# Nanobody design against 4a-hydroxytetrahydrobiopterin dehydratase

The target was 4a-hydroxytetrahydrobiopterin dehydratase from Parachlamydia acanthamoebae.

Target sequence: MDSQKGIKDLAQNDLSERAVVFQPLSKDQINHLILELGPNWSIDTTFTHIEKQLSFSNYMEGVDLVNWLARQAEEHNHHPDIYLGYKKMTLLLTTHNISALSLADFILAAKIEKYLSEHFN

Starting nanobody, numbered sequentially along its chain: QVQLQESGGGLVQAGGSLRLSCAASGSVSSIQITGWYRQAPGKLRELVAAILNDGYTSYADSVKGRFTISRDNAKNTVYLQMNSLKAEDTAVYYCNAFAAGSTKTQNYWGQGTQVTVSS

Predicted starting complex, target first:
């Protein structure tokens, strides 16, 4: 895998088949990836997870995203934490079994960004 | 906790140059990434250039070779030198700081400075 590809190219990869994408990232690697992902993602102080907060024009947009995310998570065996409130959502991405961020978290984040651009603007 | 003030925008003829400045104040030691974004009317805000604490710089393809981002740590100021300006560079330019907060990073934005490139 070419580590120099942009995050958008990584969104097209199959998460579940690449063990290398579950290795822990350094702080410098995380900052490079978050820059490509965009300013609407945040990093926790221990550099173990990334977070996005969303608002929706109606409640069902959030439910639709939950259902789509659940299918992605089951297909790729990589599960975000999803907190759905009233027309709001918080997404937390981490690689639980290593207690760290991995490339898989950023690939899933990029897939989420593609979904949002296609459905919600 | 971080405040950003842009300056240096204005009207310039195509082929000309401008230098934008972004002065940071407040919790400046918490900044991990400083960047310049731009937004033209009816367009989405796009990343133009960024500089990380380790000195790494990144540029949008449309500005590579023409724009240079740099940092003066003594003044807590990041600069965007814009050379060979084109009409397509016309936009409001925003400074952004991606900075550590108490539990997670946060984004801080300046108010924006208009750059207008005339033919």
């Amino acid at each position: 895998m070419d580590s120099q590809k942009g995050i958008k190219d990584l969104a097209q990869n199959d998460l579940s088949e690449r063990a290398v994408v579950f290795q822990p990232l350094s702080k410098d690697q995380i900052n490079h990836l978050i820059l490509e992902l965009g300013p609407n993602w945040s990093i926790d102080t221990t550099f173990t997870h990334i977070e996005k907060q969303l608002s929706f024009s109606n409640y069902m947009e959030g439910v639709d995203l939950v259902n789509w995310l659940a299918r992605q998570a089951e297909e790729h065996n990589h599960h975000p934490d999803i907190y759905l409130g009233y027309k709001k959502m918080t997404l937390l991405l981490t690689t639980h079994n290593i207690s760290a961020l991995s490339l898989a978290d950023f690939i899933l984040a990029a897939k989420i960004e593609k979904y949002l651009s296609e459905h919600f603007n | 906790q971080v405040q950003l003030q842009e300056s240096g925008g204005g009207l310039v003829q195509a082929g000309g140059s401008l230098r934008l400045s972004c002065a940071a104040s407040g919790s400046v030691s918490s900044i991990q990434i400083t960047g310049w974004y731009r937004q033209a009317p009816g367009k989405l805000r796009e990343l133009v250039a960024a500089i990380l604490n380790d000195g790494y710089t990144s540029y949008a393809d449309s500005v590579k070779g023409r724009f240079t981002i740099s940092r003066d740590n003594a003044k807590n100021t990041v600069y965007l030198q814009m050379n060979s300006l084109k009409a397509e560079d016309t936009a409001v330019y925003y400074c952004n700081a991606f900075a550590a907060g108490s539990t997670k990073t946060q984004n801080y934005w300046g108010q924006g400075t208009q750059v207008t490139v005339s033919s």

All structures and binding changes here were predicted by a computational model, not measured.

## Design 1: F98->W, S102->G, T103->N

These replacements fell in the nanobody's CDR3. F98 had packed against target I34, S42 and I43, while S102 grazed target T45 and T103 formed a backbone hydrogen bond with it. The variant's predicted binding was far weaker than that of the parent sequence, the best so far. No reliable bound structure emerged. Tryptophan may have crowded the site, although no replacement was isolated.

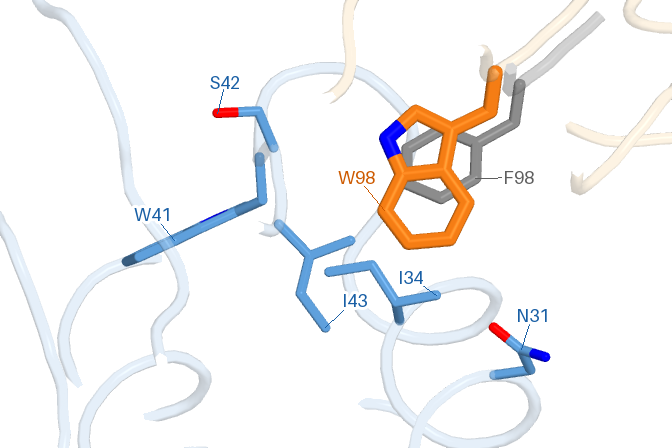
F98->W near target I34, S42 and I43, with the old side chain gray, the new one orange and target residues blue. Here and below, any dashes link polar atoms that lie close in one sampled model; some don't hold up in repeat predictions, and the text doesn't count them.

## Design 2: Y56->N, K104->S, N107->V

Y56 in CDR2 had rested on target H32. In CDR3, K104 had lain against target S42 and formed a salt bridge with E51, while N107 touched target P39 and hydrogen-bonded to its backbone. All told, the variant was predicted to bind much more weakly. Its placement was uncertain, and losing the ring, the charge or the amide could each have contributed.

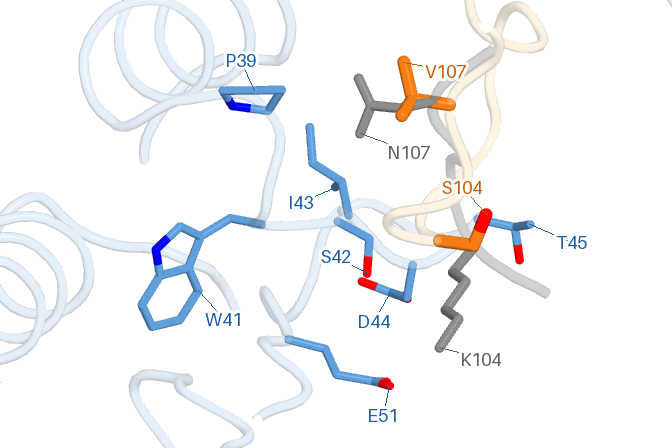
N107->V and K104->S, laid onto the parent's pose, near target P39, S42 and E51.

## Design 3: K104->D

This replacement reversed the charge of the lysine paired with target E51. Against the target, the variant performed far worse than the parent sequence in the prediction. The model found no convincing complex, plausibly because a short acid could not replace the salt bridge and might repel E51.

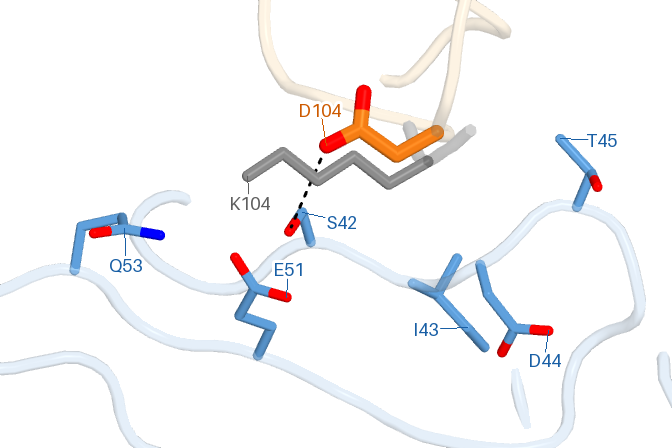
K104->D near target S42, D44 and E51.

## Design 4: K104->V

The same lysine, which reached across target S42 to E51, became a small, neutral residue. Computed binding was much weaker than the parent's, with no dependable pose. Since valine brought no negative charge, the likely problem in both single replacements was losing lysine's reach and positive charge.

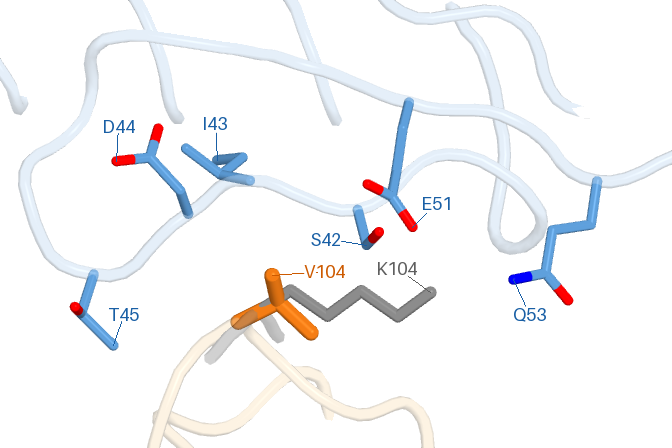
K104->V near target S42, D44 and E51.

## Design 5: D54->V

D54 in CDR2 had sat close to the like-charged target D28. Overall, the valine variant was expected to bind far more weakly, and it could not be placed with confidence. The contacts did not explain this, since removing a repulsion would ordinarily help. Aspartate may have supported the shape of the CDR2 turn.

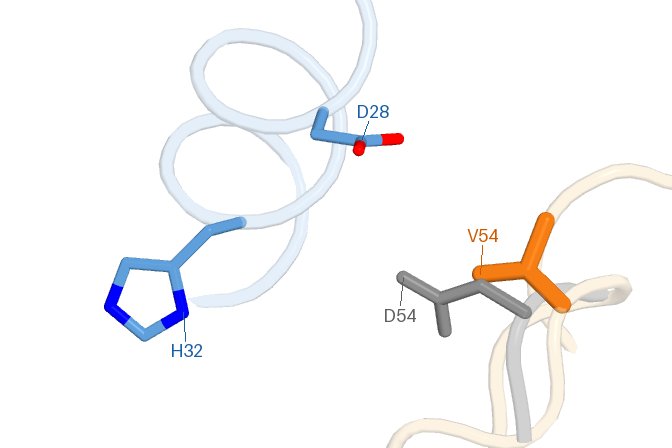
D54->V near target D28 and H32.

## Design 6: A50->P, D54->Q, F98->L

A50 in CDR2 had touched target L35, D54 had neighbored target D28, and F98 had covered target I34, S42 and I43. The variant fared far worse than the parent sequence in the model, leaving no trustworthy interface. Proline might have distorted the backbone and leucine underfilled the site, but their effects could not be separated from the loss of D54.

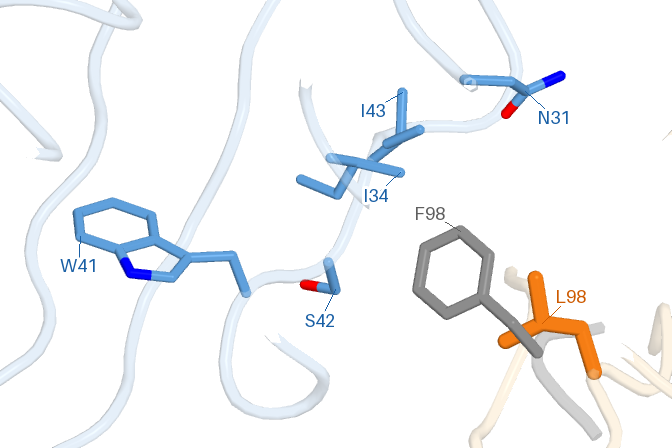
F98->L, laid onto the parent's pose, near target I34, S42 and I43.

## Design 7: A50->S, T103->I, K104->I

These positions had supplied packing on target L35, the backbone bond to target T45 and the salt bridge to target E51, respectively. Predicted binding fell far below the parent's, and the bound arrangement was unresolved. Losing K104 might have sufficed, so little could be concluded about the other replacements.

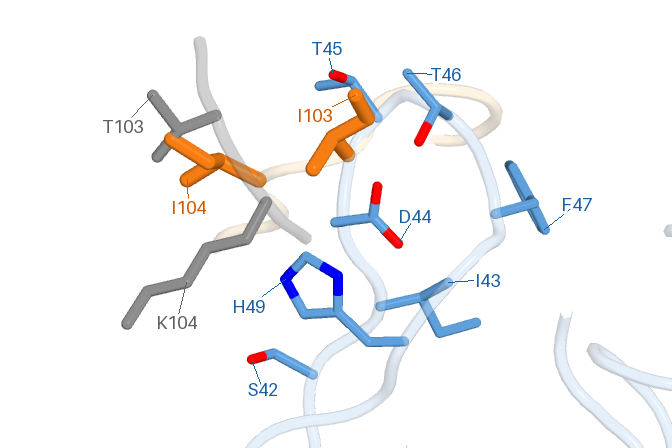
K104->I and T103->I, laid onto the parent's pose, near target S42, D44 and T45.

## Design 8: Y56->E

The tyrosine lying on target H32 was exchanged for an acid. All told, the variant was predicted to bind more strongly, and it became the parent sequence.

E56 kept the packing and added a hydrogen bond to target H32, while nanobody Q32 in CDR1 began touching and hydrogen-bonding to target N31. These gains apparently outweighed losses in CDR3, where F98 left target S42, T103 lost its bond to target T45, and T105 lost its side-chain bond to the backbone of target I43.

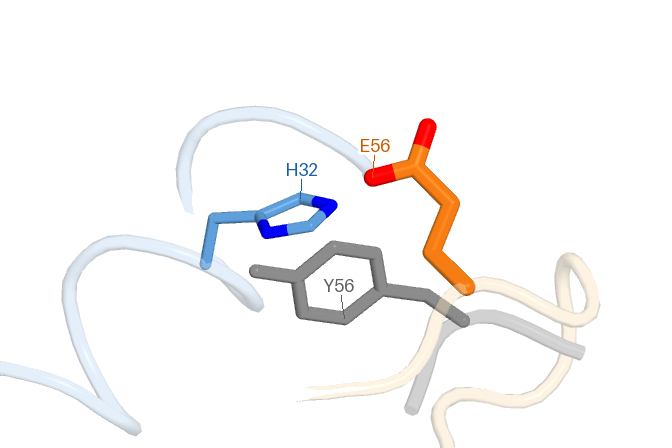
Y56->E beside target H32.

## Design 9: Y59->L

Y59 in CDR2 had made no consistent contact with the target. The variant's modelled binding was far worse than the new parent's. L59 formed a backbone hydrogen bond with target M1, and T103 and T105 regained their bonds, but nanobody Q32 left target N31. These exchanges hardly explained so large a drop; the tyrosine may have helped support the nanobody's fold.

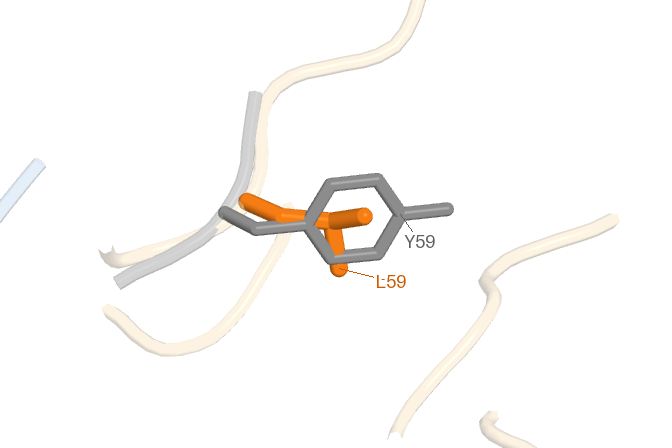
Y59->L, with no target residue close enough to be drawn.

## Design 10: F98->V

In this parent, F98 had packed against target I34 and I43. With valine, computed binding was much weaker and no credible pose remained. The smaller side chain probably could not span the two isoleucines, leaving a hydrophobic patch poorly covered.

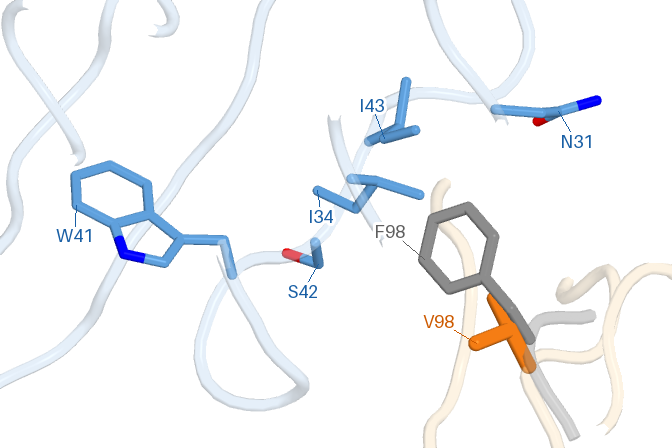
F98->V near target I34 and I43.

## Design 11: E56->R

E56 had touched and hydrogen-bonded to target H32. Overall, the arginine variant was expected to bind far more weakly. The model gave no firm placement, but a long, positive side chain probably suited the histidine less well than either an acid or an aromatic ring.

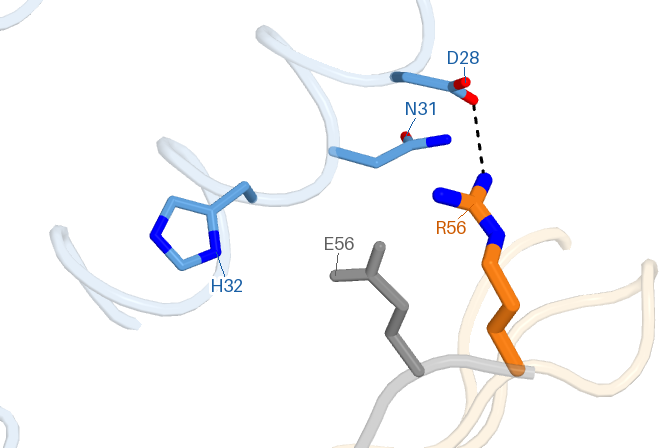
E56->R near target D28, N31 and H32.

## Design 12: I33->H, L52->V, F98->Y

I33 in CDR1 had contacted target N31 and L35, L52 in CDR2 had contacted target N31 and H32, and F98 had rested on target I34 and I43. The variant performed far worse than the parent sequence in the prediction, without a reliable complex. Burying tyrosine's hydroxyl near the isoleucines was one possible cost, though it was not tested alone.

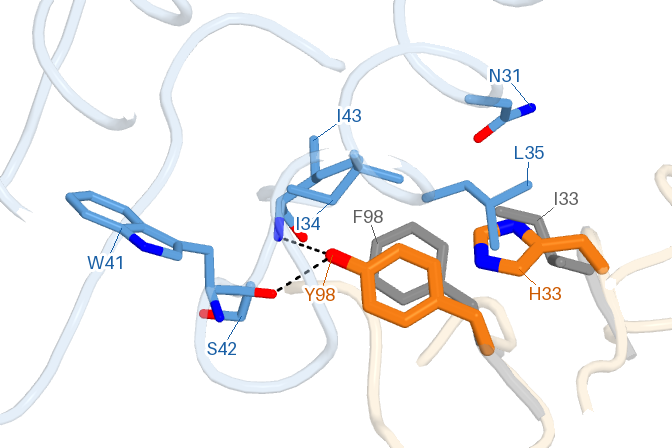
F98->Y and I33->H near target I34, L35 and I43.

## Design 13: I33->H, L52->V, E56->Y

I33 and L52 had packed against the target helix bearing N31, H32 and L35, and E56 had hydrogen-bonded to that histidine. The variant's predicted binding was stronger than the parent's, so all three replacements were carried forward.

H33 kept target L35 and V52 kept target H32, but both left N31. Y56 covered target H32 and L35 and hydrogen-bonded to target E36, as did nanobody S58. D54 settled against target H32, and T103 recovered its bond to target T45. Nanobody Q32 and L47 lost target N31 and L35, respectively.

This sequence differed from the start only by H33 and V52, so that pair probably improved the fit along the helix. Its presence in design 12 also cast suspicion on Y98 there, although position 56 differed too.

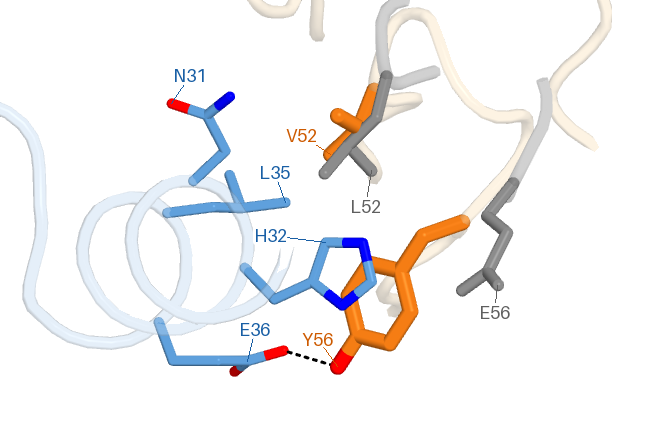
E56->Y and L52->V near target N31, H32, L35 and E36.

## Design 14: V28->T

V28 in CDR1 had no steady target contact. All told, the variant was predicted to bind no differently, and the parent sequence was retained. Threonine also stayed clear of the target, and its similar shape probably left the loop undisturbed.

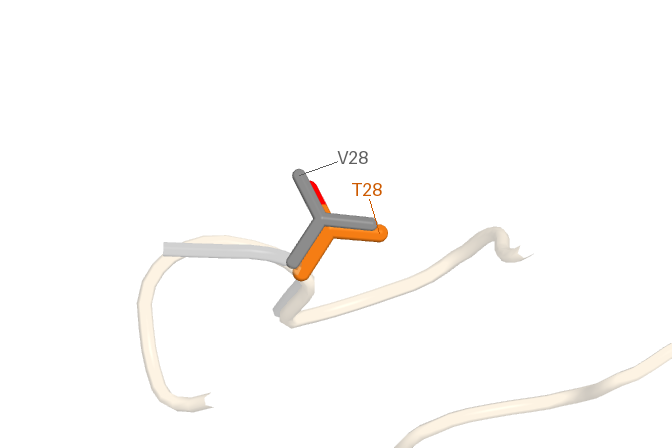
V28->T, with no target residue near enough to be drawn.

## Design 15: Y56->R

Y56 had covered target H32 and L35 and hydrogen-bonded to E36. Against the target, the variant performed far worse in the model. R56 kept only H32 and formed no salt bridge with E36. Nanobody Q32 returned to target N31, but D54 lost its packing on target H32, and S58 and T103 lost their hydrogen bonds. Arginine apparently disturbed the fit beyond its own position.

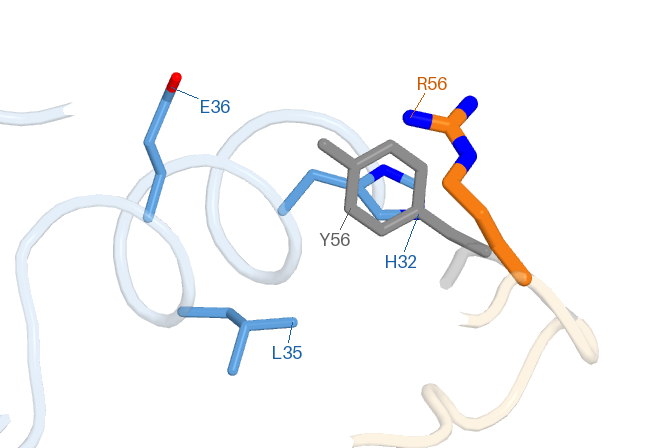
Y56->R near target H32, L35 and E36.

## Design 16: D54->A, S102->N, T105->D

D54, still near target D28, had touched and hydrogen-bonded to target H32. S102 had brushed target T45, while T105 had packed on target I43 and hydrogen-bonded to its backbone. Computed binding was far weaker than the parent's, with no secure pose. Losing the histidine bond or placing a charge beside I43 could have been responsible.

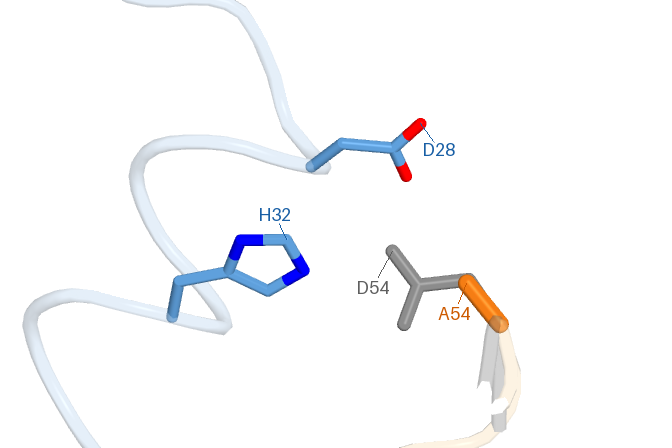
D54->A, laid onto the parent's pose, near target D28 and H32.

## Design 17: G101->K, T105->G, N107->Y

Along CDR3, G101 had lightly contacted target T45, T105 had paired with target I43, and N107 had bonded to the backbone of target P39. Overall, the variant was expected to bind much more weakly, and its position was uncertain. Together, the replacements may have disrupted the shape that aligned CDR3 with this target loop.

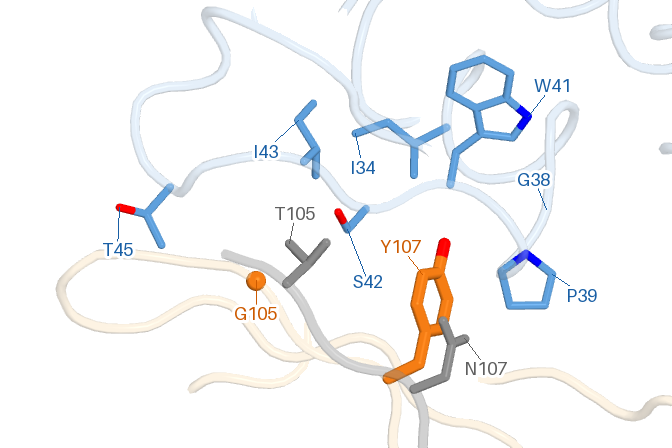
N107->Y and T105->G near target P39, I43 and T45.

## Design 18: V52->R

V52 had packed against target H32. The variant fared far worse than the parent sequence in the prediction, yielding no convincing complex. A site that accepted leucine or valine was probably too confined for a long, charged side chain.

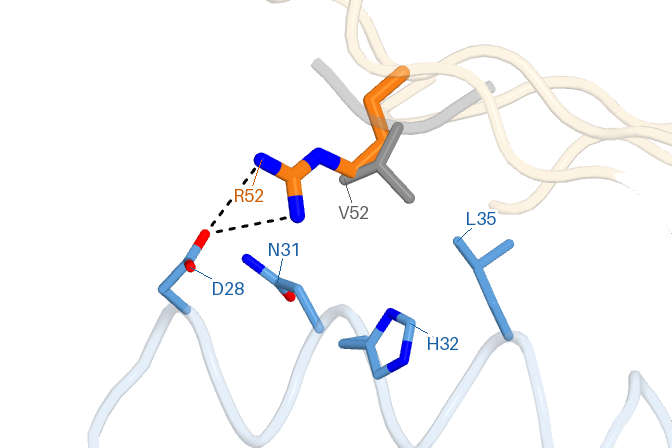
V52->R near target D28, N31, H32 and L35.

## Design 19: T105->F

T105 had packed on target I43 and hydrogen-bonded to its backbone through both main chain and side chain. The variant's predicted binding was stronger than the parent's, and the replacement was kept.

F105 preserved the main-chain bond and reached target T45 and F47. Nanobody Q32 also touched target F47 and hydrogen-bonded to target N31. The new aromatic packing probably outweighed losing the threonine's contacts and the bond between T103 and target T45.

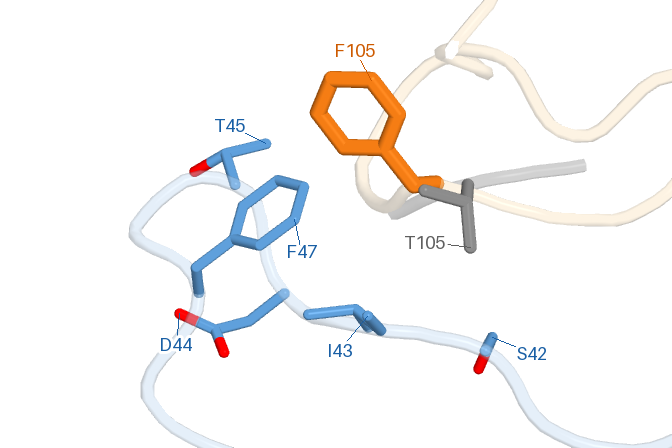
T105->F near target I43, T45 and F47.

## What the target wanted from a binder

Design 19 was the best overall, differing from the start by I33->H, L52->V and T105->F. Its predicted binding was far stronger than the starting nanobody's, and its interface was modelled with confidence.

Final sequence: QVQLQESGGGLVQAGGSLRLSCAASGSVSSIQHTGWYRQAPGKLRELVAAIVNDGYTSYADSVKGRFTISRDNAKNTVYLQMNSLKAEDTAVYYCNAFAAGSTKFQNYWGQGTQVTVSS

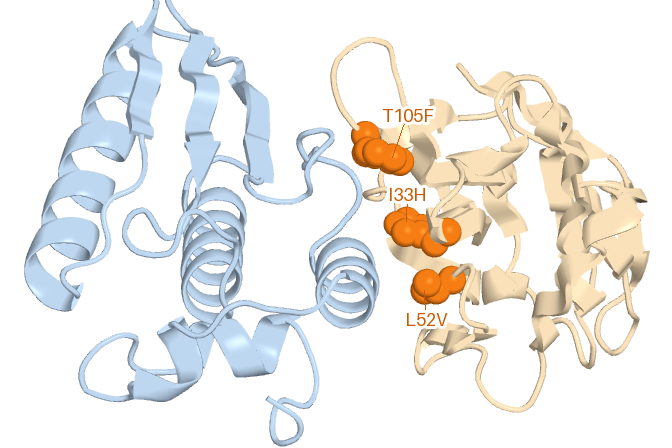
The final complex, with the target pale blue, the nanobody pale orange and side chains differing from the start as orange spheres.

Along the target's loop, the predictions favored phenylalanine at nanobody position 98 over I34 and I43, lysine at 104 to reach E51, and phenylalanine at 105 against T45 and F47, with its backbone paired to I43. Nanobody N107 and framework residues Y37 and W109 rested on target P39 in the final model, although none was varied alone.

Along the target's helix, they favored H33 and V52 as a pair, packing on L35 and H32 respectively, with a small A50 also against L35. Aspartate was preferred at 54, where it bonded to target H32 despite the nearby D28. Position 56 accepted glutamate or tyrosine against that histidine, with the preference apparently depending on its neighbors.

The predictions disfavored arginine at 52 or 56, valine at 54 or 98, removing the lysine at 104, and replacing Y59 with leucine, even though that tyrosine made no steady target contact.